# Recognition of a bacterial single-stranded DNA-binding protein by a helical minibinder

The target was a bacterial single-stranded DNA-binding protein.

Target sequence: MSSLNKAQVIGRLGKDPELNKTDSGSSVVNFSVATAERYRTEEGKKGEVTDWHQIKVWGGLAENCNQYLSKGSLVYVEGKMKTNKWEDDKGTTRYSTHVKAETVEFLSPKETAATEQE

Starting binder sequence: SSPEERAAQRIFEHKRRIVRELQREHGGELLRAIRNRSSPEEIAEHAADYEAINRVARRIARTEAEVYRLLREARQ

Here is the predicted structure of the unmutated complex.
């Protein structure tokens, strides 16, 4: 039996990443990545839709993401789709989906590596 | 090839086109930095970005190969 769960996203960050620590001391970072897709209407007019992909990164990779990424950075993210399911206060089932990153490639120059020290 | 394989080929062709555009952009930035005699640090940053997109291209190729293996498996 075989299956495939792989997400591959190239796009730009909408905000700076936010590094957090869990109760156990593990590093985690969350950020969103925008992708744009062009289309045409029935009348031939051009349009564009932007999708925001929620990315979660753990451990040393999370620390690297926090250090090297900022708003507007171009990134490649590869990982697995993960969906959380819960019930809210009214008993309604809720879902949220993110990419658990296994690889992040930084595709733009680090804007100011020297200035990060100041 | 099967209709499923042809559909996969079209999808991955589109992905390769996107990546080739980024490869050209990053390669151009690297060449300009070299021609303009930018600092060694700036040239290294452009080179790292170029290598990063080249690694992305290889990852996409690996995914395409895996998709074809899965499609063959499903036919057996």
């Amino acid at each position: 039996m075989s299956s495939l769960n792989k997400a591959q996203v190239i796009g730009r960050l909408g905000k700076d990443p936010e590094l957090n620590k869990t109760d156990s001391g593990s590093s985690v970072v969350n950020f969103s990545v925008a992708t744009a897709e062009r289309y045409r209407t029935e009348e031939g007019k051009k349009g564009e839709v932007t999708d925001w992909h929620q990315i979660k990164v753990w451990g040393g990779l999370a620390e690297n993401c926090n250090q090297y990424l900022s708003k507007g950075s171009l990134v490649y993210v590869e990982g697995k789709m993960k969906t959380n399911k819960w019930e809210d206060d009214k008993g309604t089932t809720r879902y949220s989906t993110h990419v658990k990153a296994e690889t992040v490639e930084f595709l733009s120059p680090k804007e100011t590596a020297a200035t990060e020290q100041e | 090839s099967s209709p499923e394989e042809r559909a996969a080929q079209r999808i991955f062709e589109h992905k390769r086109r996107i990546v080739r555009e980024l490869q050209r952009e990053h390669g151009g930035e690297l060449l300009r930095a070299i021609r303009n005699r930018s600092s060694p640090e700036e040239i290294a940053e452009h080179a790292a970005d170029y290598e990063a997109i080249n690694r992305v291209a290889r990852r996409i190729a690996r995914t395409e190969a895996e998709v074809y293996r899965l499609l063959r498996e499903a036919r057996q």

All structures and binding effects described here were predicted by a model, and experiments might show something different.

## The strand surface and the loop around target P109

In the first round, the binder changes L22W and V56L made for a far worse predicted binder than the starting design. Binder L22 had rested against target I10, and binder V56 against target Y76 and E105. The variant could not be placed reliably on the target. Both replacements were larger, so crowding against the strands was a plausible cause, though neither could be blamed alone.

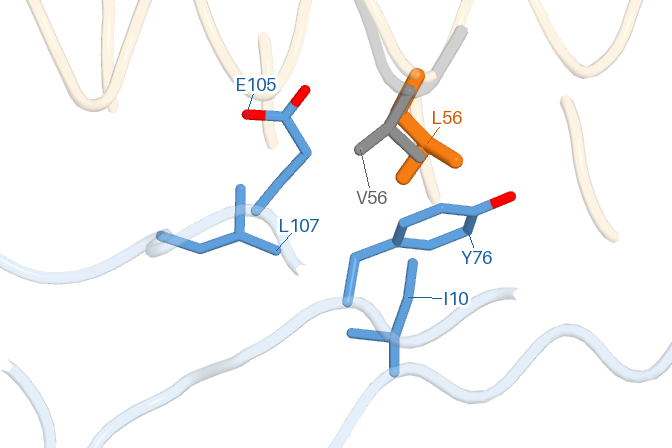
V56L near target I10, Y76, E105 and L107, with the variant laid onto the earlier design's pose, the old side chain gray, the new one orange and target residues blue. Throughout, dashed lines are the polar contacts of just the one model drawn; the text goes by what most predictions agree on, which may be fewer bonds.

With D49S and R59V in the second round, binding was expected to decrease relative to the starting design. Binder D49 had lain against target L107 and S108, while binder R59 had leaned on target Y76 and T103 and formed a salt bridge with E78. No dependable binding arrangement emerged. Valine has neither the reach nor the charge of arginine, which may have accounted for the loss.

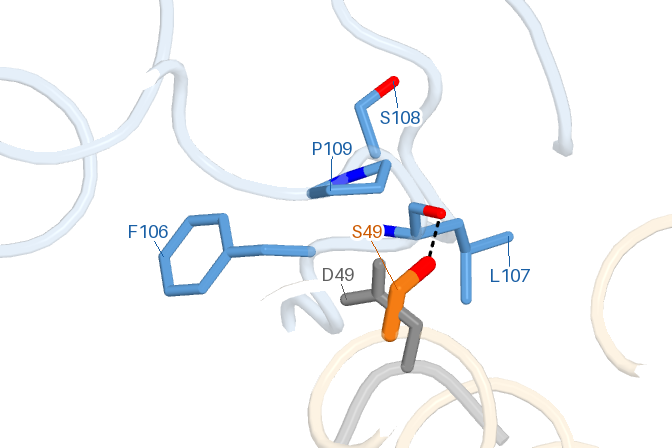
D49S beside target F106, L107, S108 and P109.

The R55K and V56L variant, also built from the starting design, was predicted to be much the weaker binder. Both original residues had met target E105, binder R55 through a salt bridge, and the variant's position on the target was uncertain. Lysine preserved the charge, and V56L had now appeared in two large losses, so suspicion fell on the leucine without clearing the lysine.

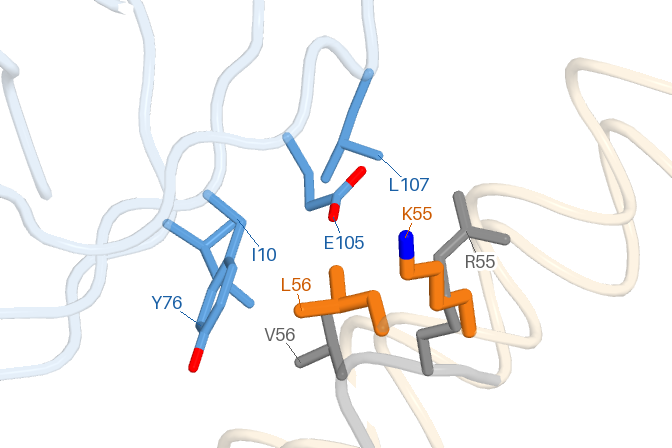
V56L and R55K with target I10, Y76, E105 and L107.

By the model's reckoning, the fourth round's E42R and D49A variant was a far stronger binder, and it became the best design so far. Binder E42 had made no steady contact, whereas R42 grazed target E111 and A114. Binder A49 settled against target P109 in place of L107 and S108. Binder E45 and H46 also gained contact with that proline, and E45 with target K110. A small nonpolar side chain may have let the loop lie closer, and removing two negative charges may have eased the approach to target E111.

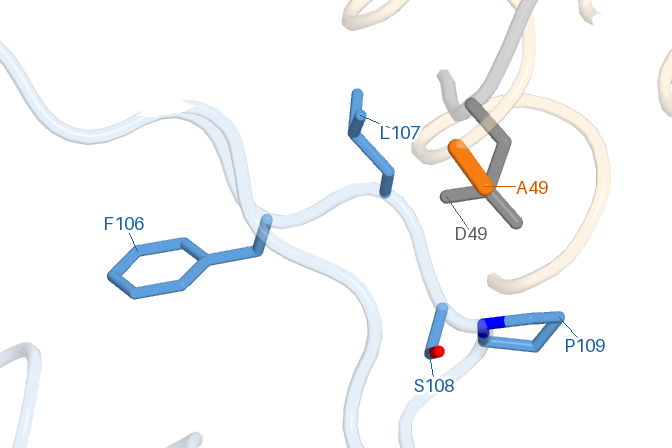
D49A alongside the target stretch from F106 to P109.

The fifth round examined V19K and R55E, which greatly diminished predicted binding. Binder V19 had only brushed target I10, but binder R55 had lain against target E105 and paired with its charge. The model found no convincing placement for the variant. Glutamate facing glutamate was a likely source of repulsion, and lysine near a nonpolar isoleucine may have added to the cost.

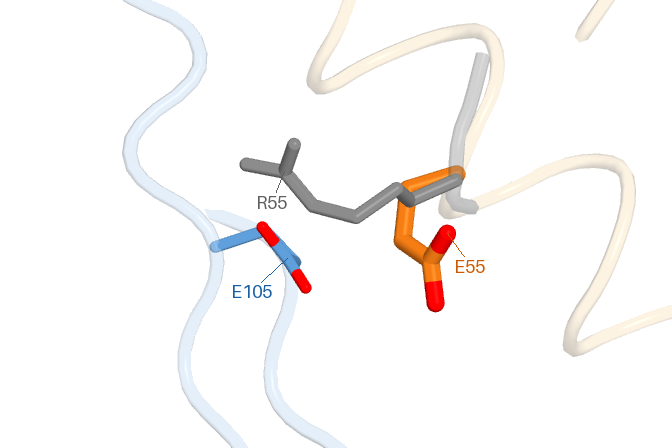
R55E opposite target E105.

Taken as a pair, E41R and E45A appeared in the model to favor binding, and both were carried forward. Binder position 41, previously without a steady partner, now just reached target E111. Binder A45 kept the contacts with target P109 and K110, although it gave up the glutamate's hydrogen bond to the K110 backbone. The contacts alone did not explain the gain, but a more positive helix may have suited the glutamates of the target's tail.

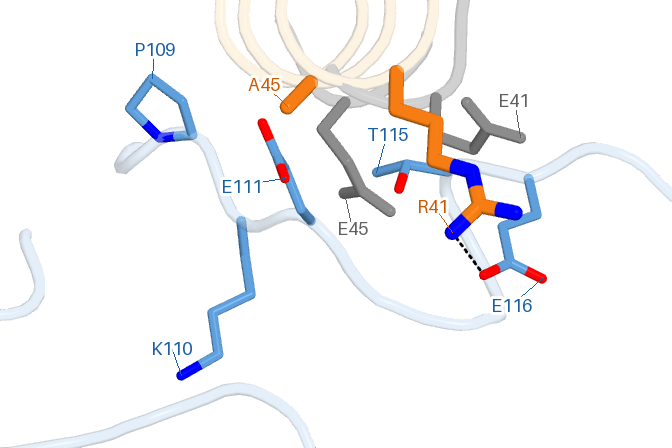
E45A and E41R with target P109, K110, E111, T115 and E116.

## Around target E105 and the adjoining loop

In the seventh round, A52V and R55M made for a far worse predicted binder than the best design so far. Binder A52 had sat at the very edge of contact with target E105, F106 and L107, close to the salt bridge made by binder R55. The variant had no reliable bound arrangement. Methionine could not supply that charge, and a branched valine may have fitted poorly so near the strand.

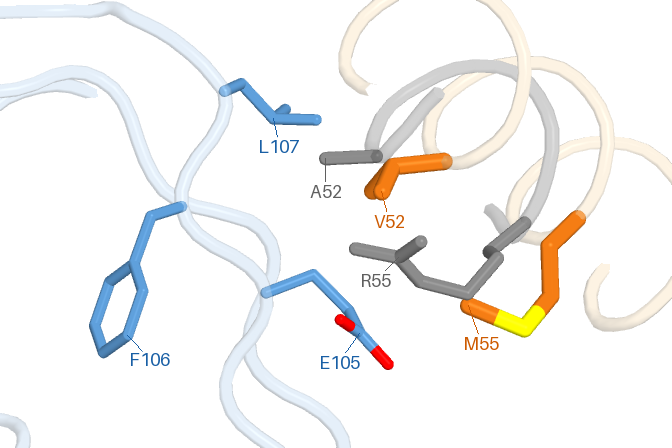
A52V and R55M facing target E105, F106 and L107.

Once A45N and A52E were introduced, binding was expected to fall sharply. Binder N45 formed a hydrogen bond to the backbone of target K110 but lost alanine's snug contact with P109 and K110. Binder E52 pressed against target E105 and F106, bringing two negative charges together. Repulsion and poorer loop contact probably outweighed a new salt bridge between binder R59 and target E105.

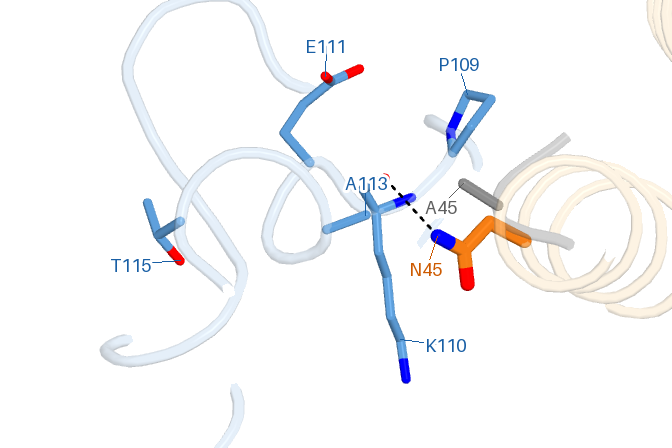
A45N near target P109, K110, E111, A113 and T115.

The ninth round built A49G and E73R into the best design so far and gave a much weaker modelled binder. Binder R73 formed a hydrogen bond with target S2, which the glutamate had hardly reached. However, binder G49 lost its hold on target P109, and binder A45 came away from both P109 and K110. The methyl group of A49 seemed to help seat the loop, although glycine may also have loosened the helix.

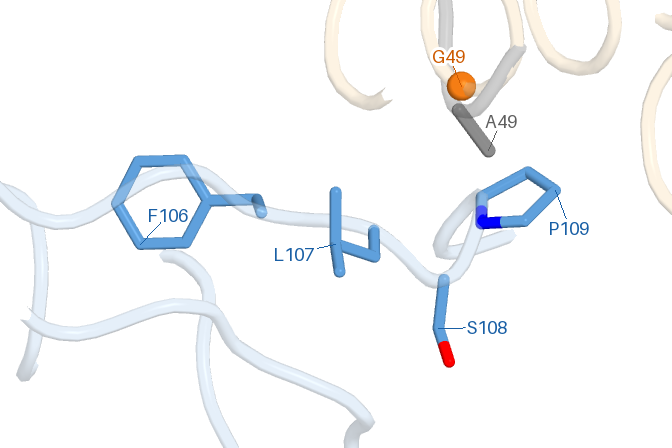
A49G next to target F106, L107, S108 and P109.

By the model's reckoning, the R55M and E66A variant was a weaker binder than the best design so far. Binder M55 still lay against target E105 but made no salt bridge, and binder A66 gave up the one with target K6. Binder R59 switched partners from target E78 to E105, while binder T63 lost its hydrogen bond to target K6. The loss of polar pairings at both sites offered a likely explanation.

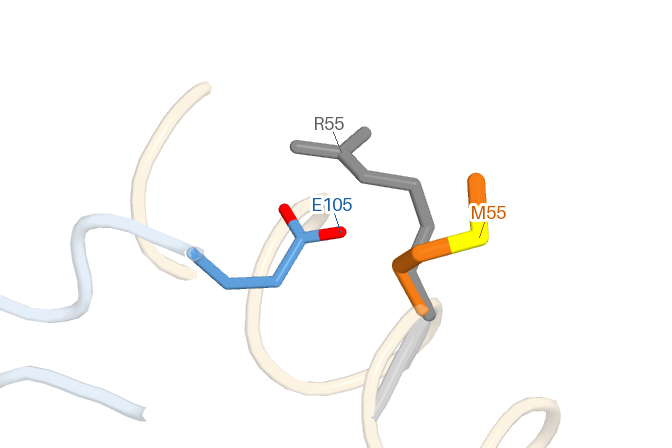
R55M beside target E105.

## The flanks of the interface

The eleventh round examined R42H and E73F, which left predicted binding essentially unaffected and were not kept. In the best design so far, binder R42 formed a salt bridge with target E111, and histidine replaced this with a hydrogen bond. Binder F73, like the glutamate before it, merely skimmed target S2. A polar partner for target E111 appeared sufficient in this setting.

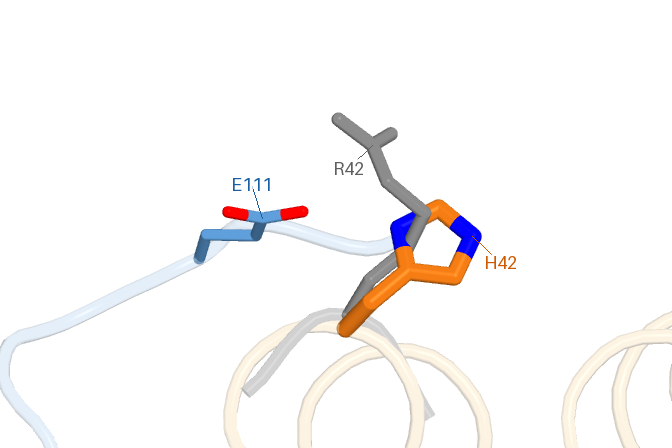
R42H with target E111.

Taken together, I60V and E66Q appeared neutral for computed binding, and the best design so far stood. Binder position 60 remained in marginal contact with target Q8. Binder Q66 exchanged the salt bridge with target K6 for a hydrogen bond, suggesting that this site could manage without a negative charge if a polar contact remained.

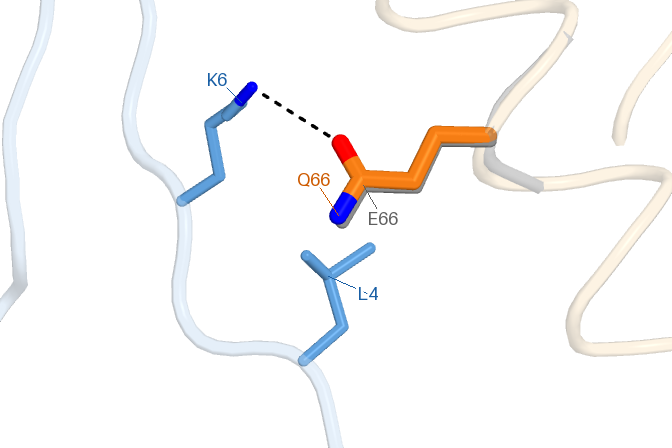
E66Q near target L4 and K6.

In the thirteenth round, H26L and R62A made for a better predicted binder, and both were retained. Binder H26 had formed a hydrogen bond to the backbone of target L107, which leucine touched only lightly. Binder position 62 had no steady target contact before or after. The new contacts arose elsewhere, between binder A49 and target L107 and between binder A52 and target E105. The second helix may have settled closer, though which change allowed this was unresolved.

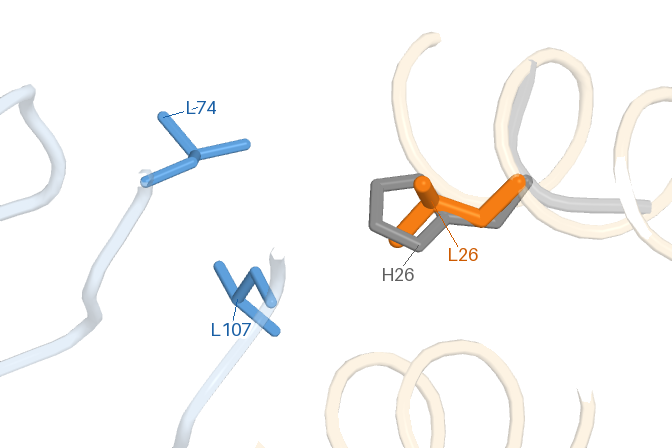
H26L beside target L74 and L107.

## The patch at target Q8 and Y76

With E29D and I60F, binding was expected to stay level with the best design so far, and the pair was not adopted. Binder D29 lost a faint contact with target P109. Binder F60 lay against target Q8 and Y76, where isoleucine had scarcely reached Q8, and binder K15 gained a hydrogen bond to target Q8. The added contacts brought no evident advantage.

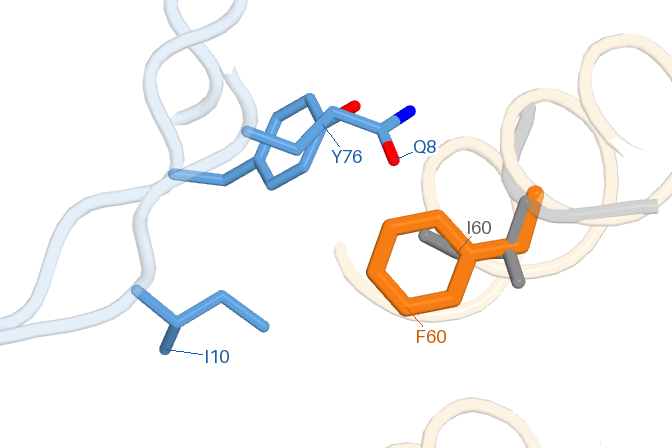
I60F among target Q8, I10 and Y76.

The E4P and I60F variant, built from the same design, was predicted to be neither stronger nor weaker and was also set aside. Binder position 4 had no steady target contact in either form. Binder F60 again met target Q8 and Y76, and binder K15 again bonded to Q8, but binder T63 lost its hydrogen bond to target K6.

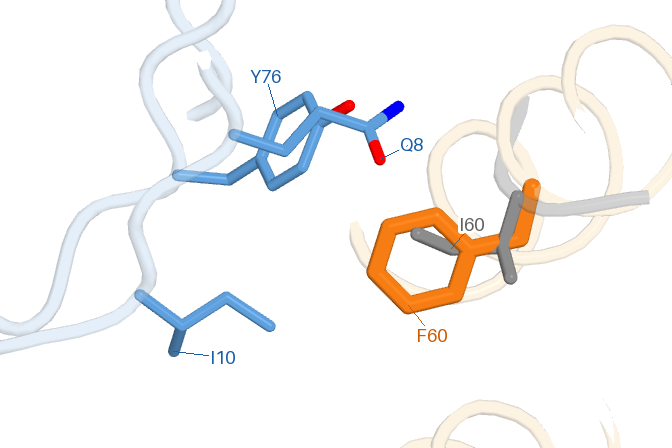
I60F facing target Q8, I10 and Y76.

By the model's reckoning, the I60F and A65R variant was about as good a binder as the best design so far, which it did not replace. Neither alanine nor arginine at binder position 65 engaged the target steadily, while binder F60 once more covered target Q8 and Y76. Three level results with different companions suggested that the ring was simply tolerated. The contacts did not show why it failed to help.

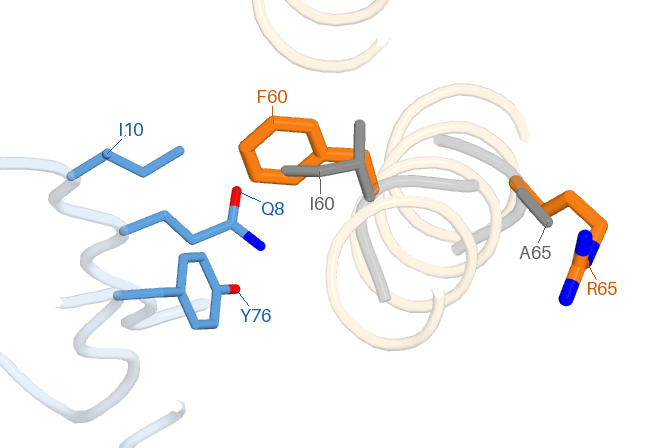
I60F and A65R, shown with target Q8, I10 and Y76.

## The interface as a whole

The best design overall came from the thirteenth round and carried H26L, E41R, E42R, E45A, D49A and R62A. It was predicted to bind far better than the starting design, and its interface was modelled with confidence.

Final binder sequence: SSPEERAAQRIFEHKRRIVRELQRELGGELLRAIRNRSSPRRIAAHAAAYEAINRVARRIAATEAEVYRLLREARQ

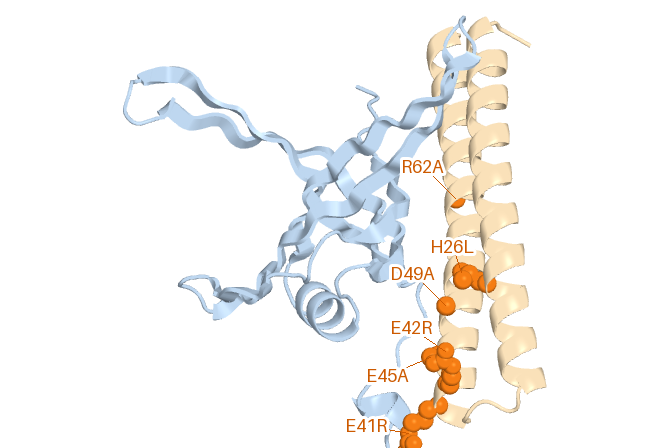
The final complex, with the target pale blue, the binder pale orange and the side chains that differ from the start as orange spheres.

The predictions favored an interface carried mainly by the binder's second helix. Its nonpolar contacts placed binder I53 on target L107, V56 on target Y76 and L70 on target L4, with L22 from the first helix on target I10. Binder R55 and R59 paired with target E105 and E78, and binder T63 formed hydrogen bonds with target K6 and Q8. Either glutamate or glutamine served at binder position 66, opposite target K6.

Along the target's loop and tail, the predictions favored alanine at binder positions 45 and 49, flanking H46 against target P109. They also favored replacing the acids at binder positions 41 and 42, and in the final design R41 bonded to the backbone of target T115 and Q117.

The choices to avoid in the binder were larger side chains at 22, 52 or 56, an acid facing target E105, asparagine at 45, glycine at 49, and replacement of R55 or R59. Because every round paired two changes, each of these preferences remained an inference. Overall, the predictions favored small nonpolar side chains where the target lay close to the helix and long positive ones opposite its glutamates.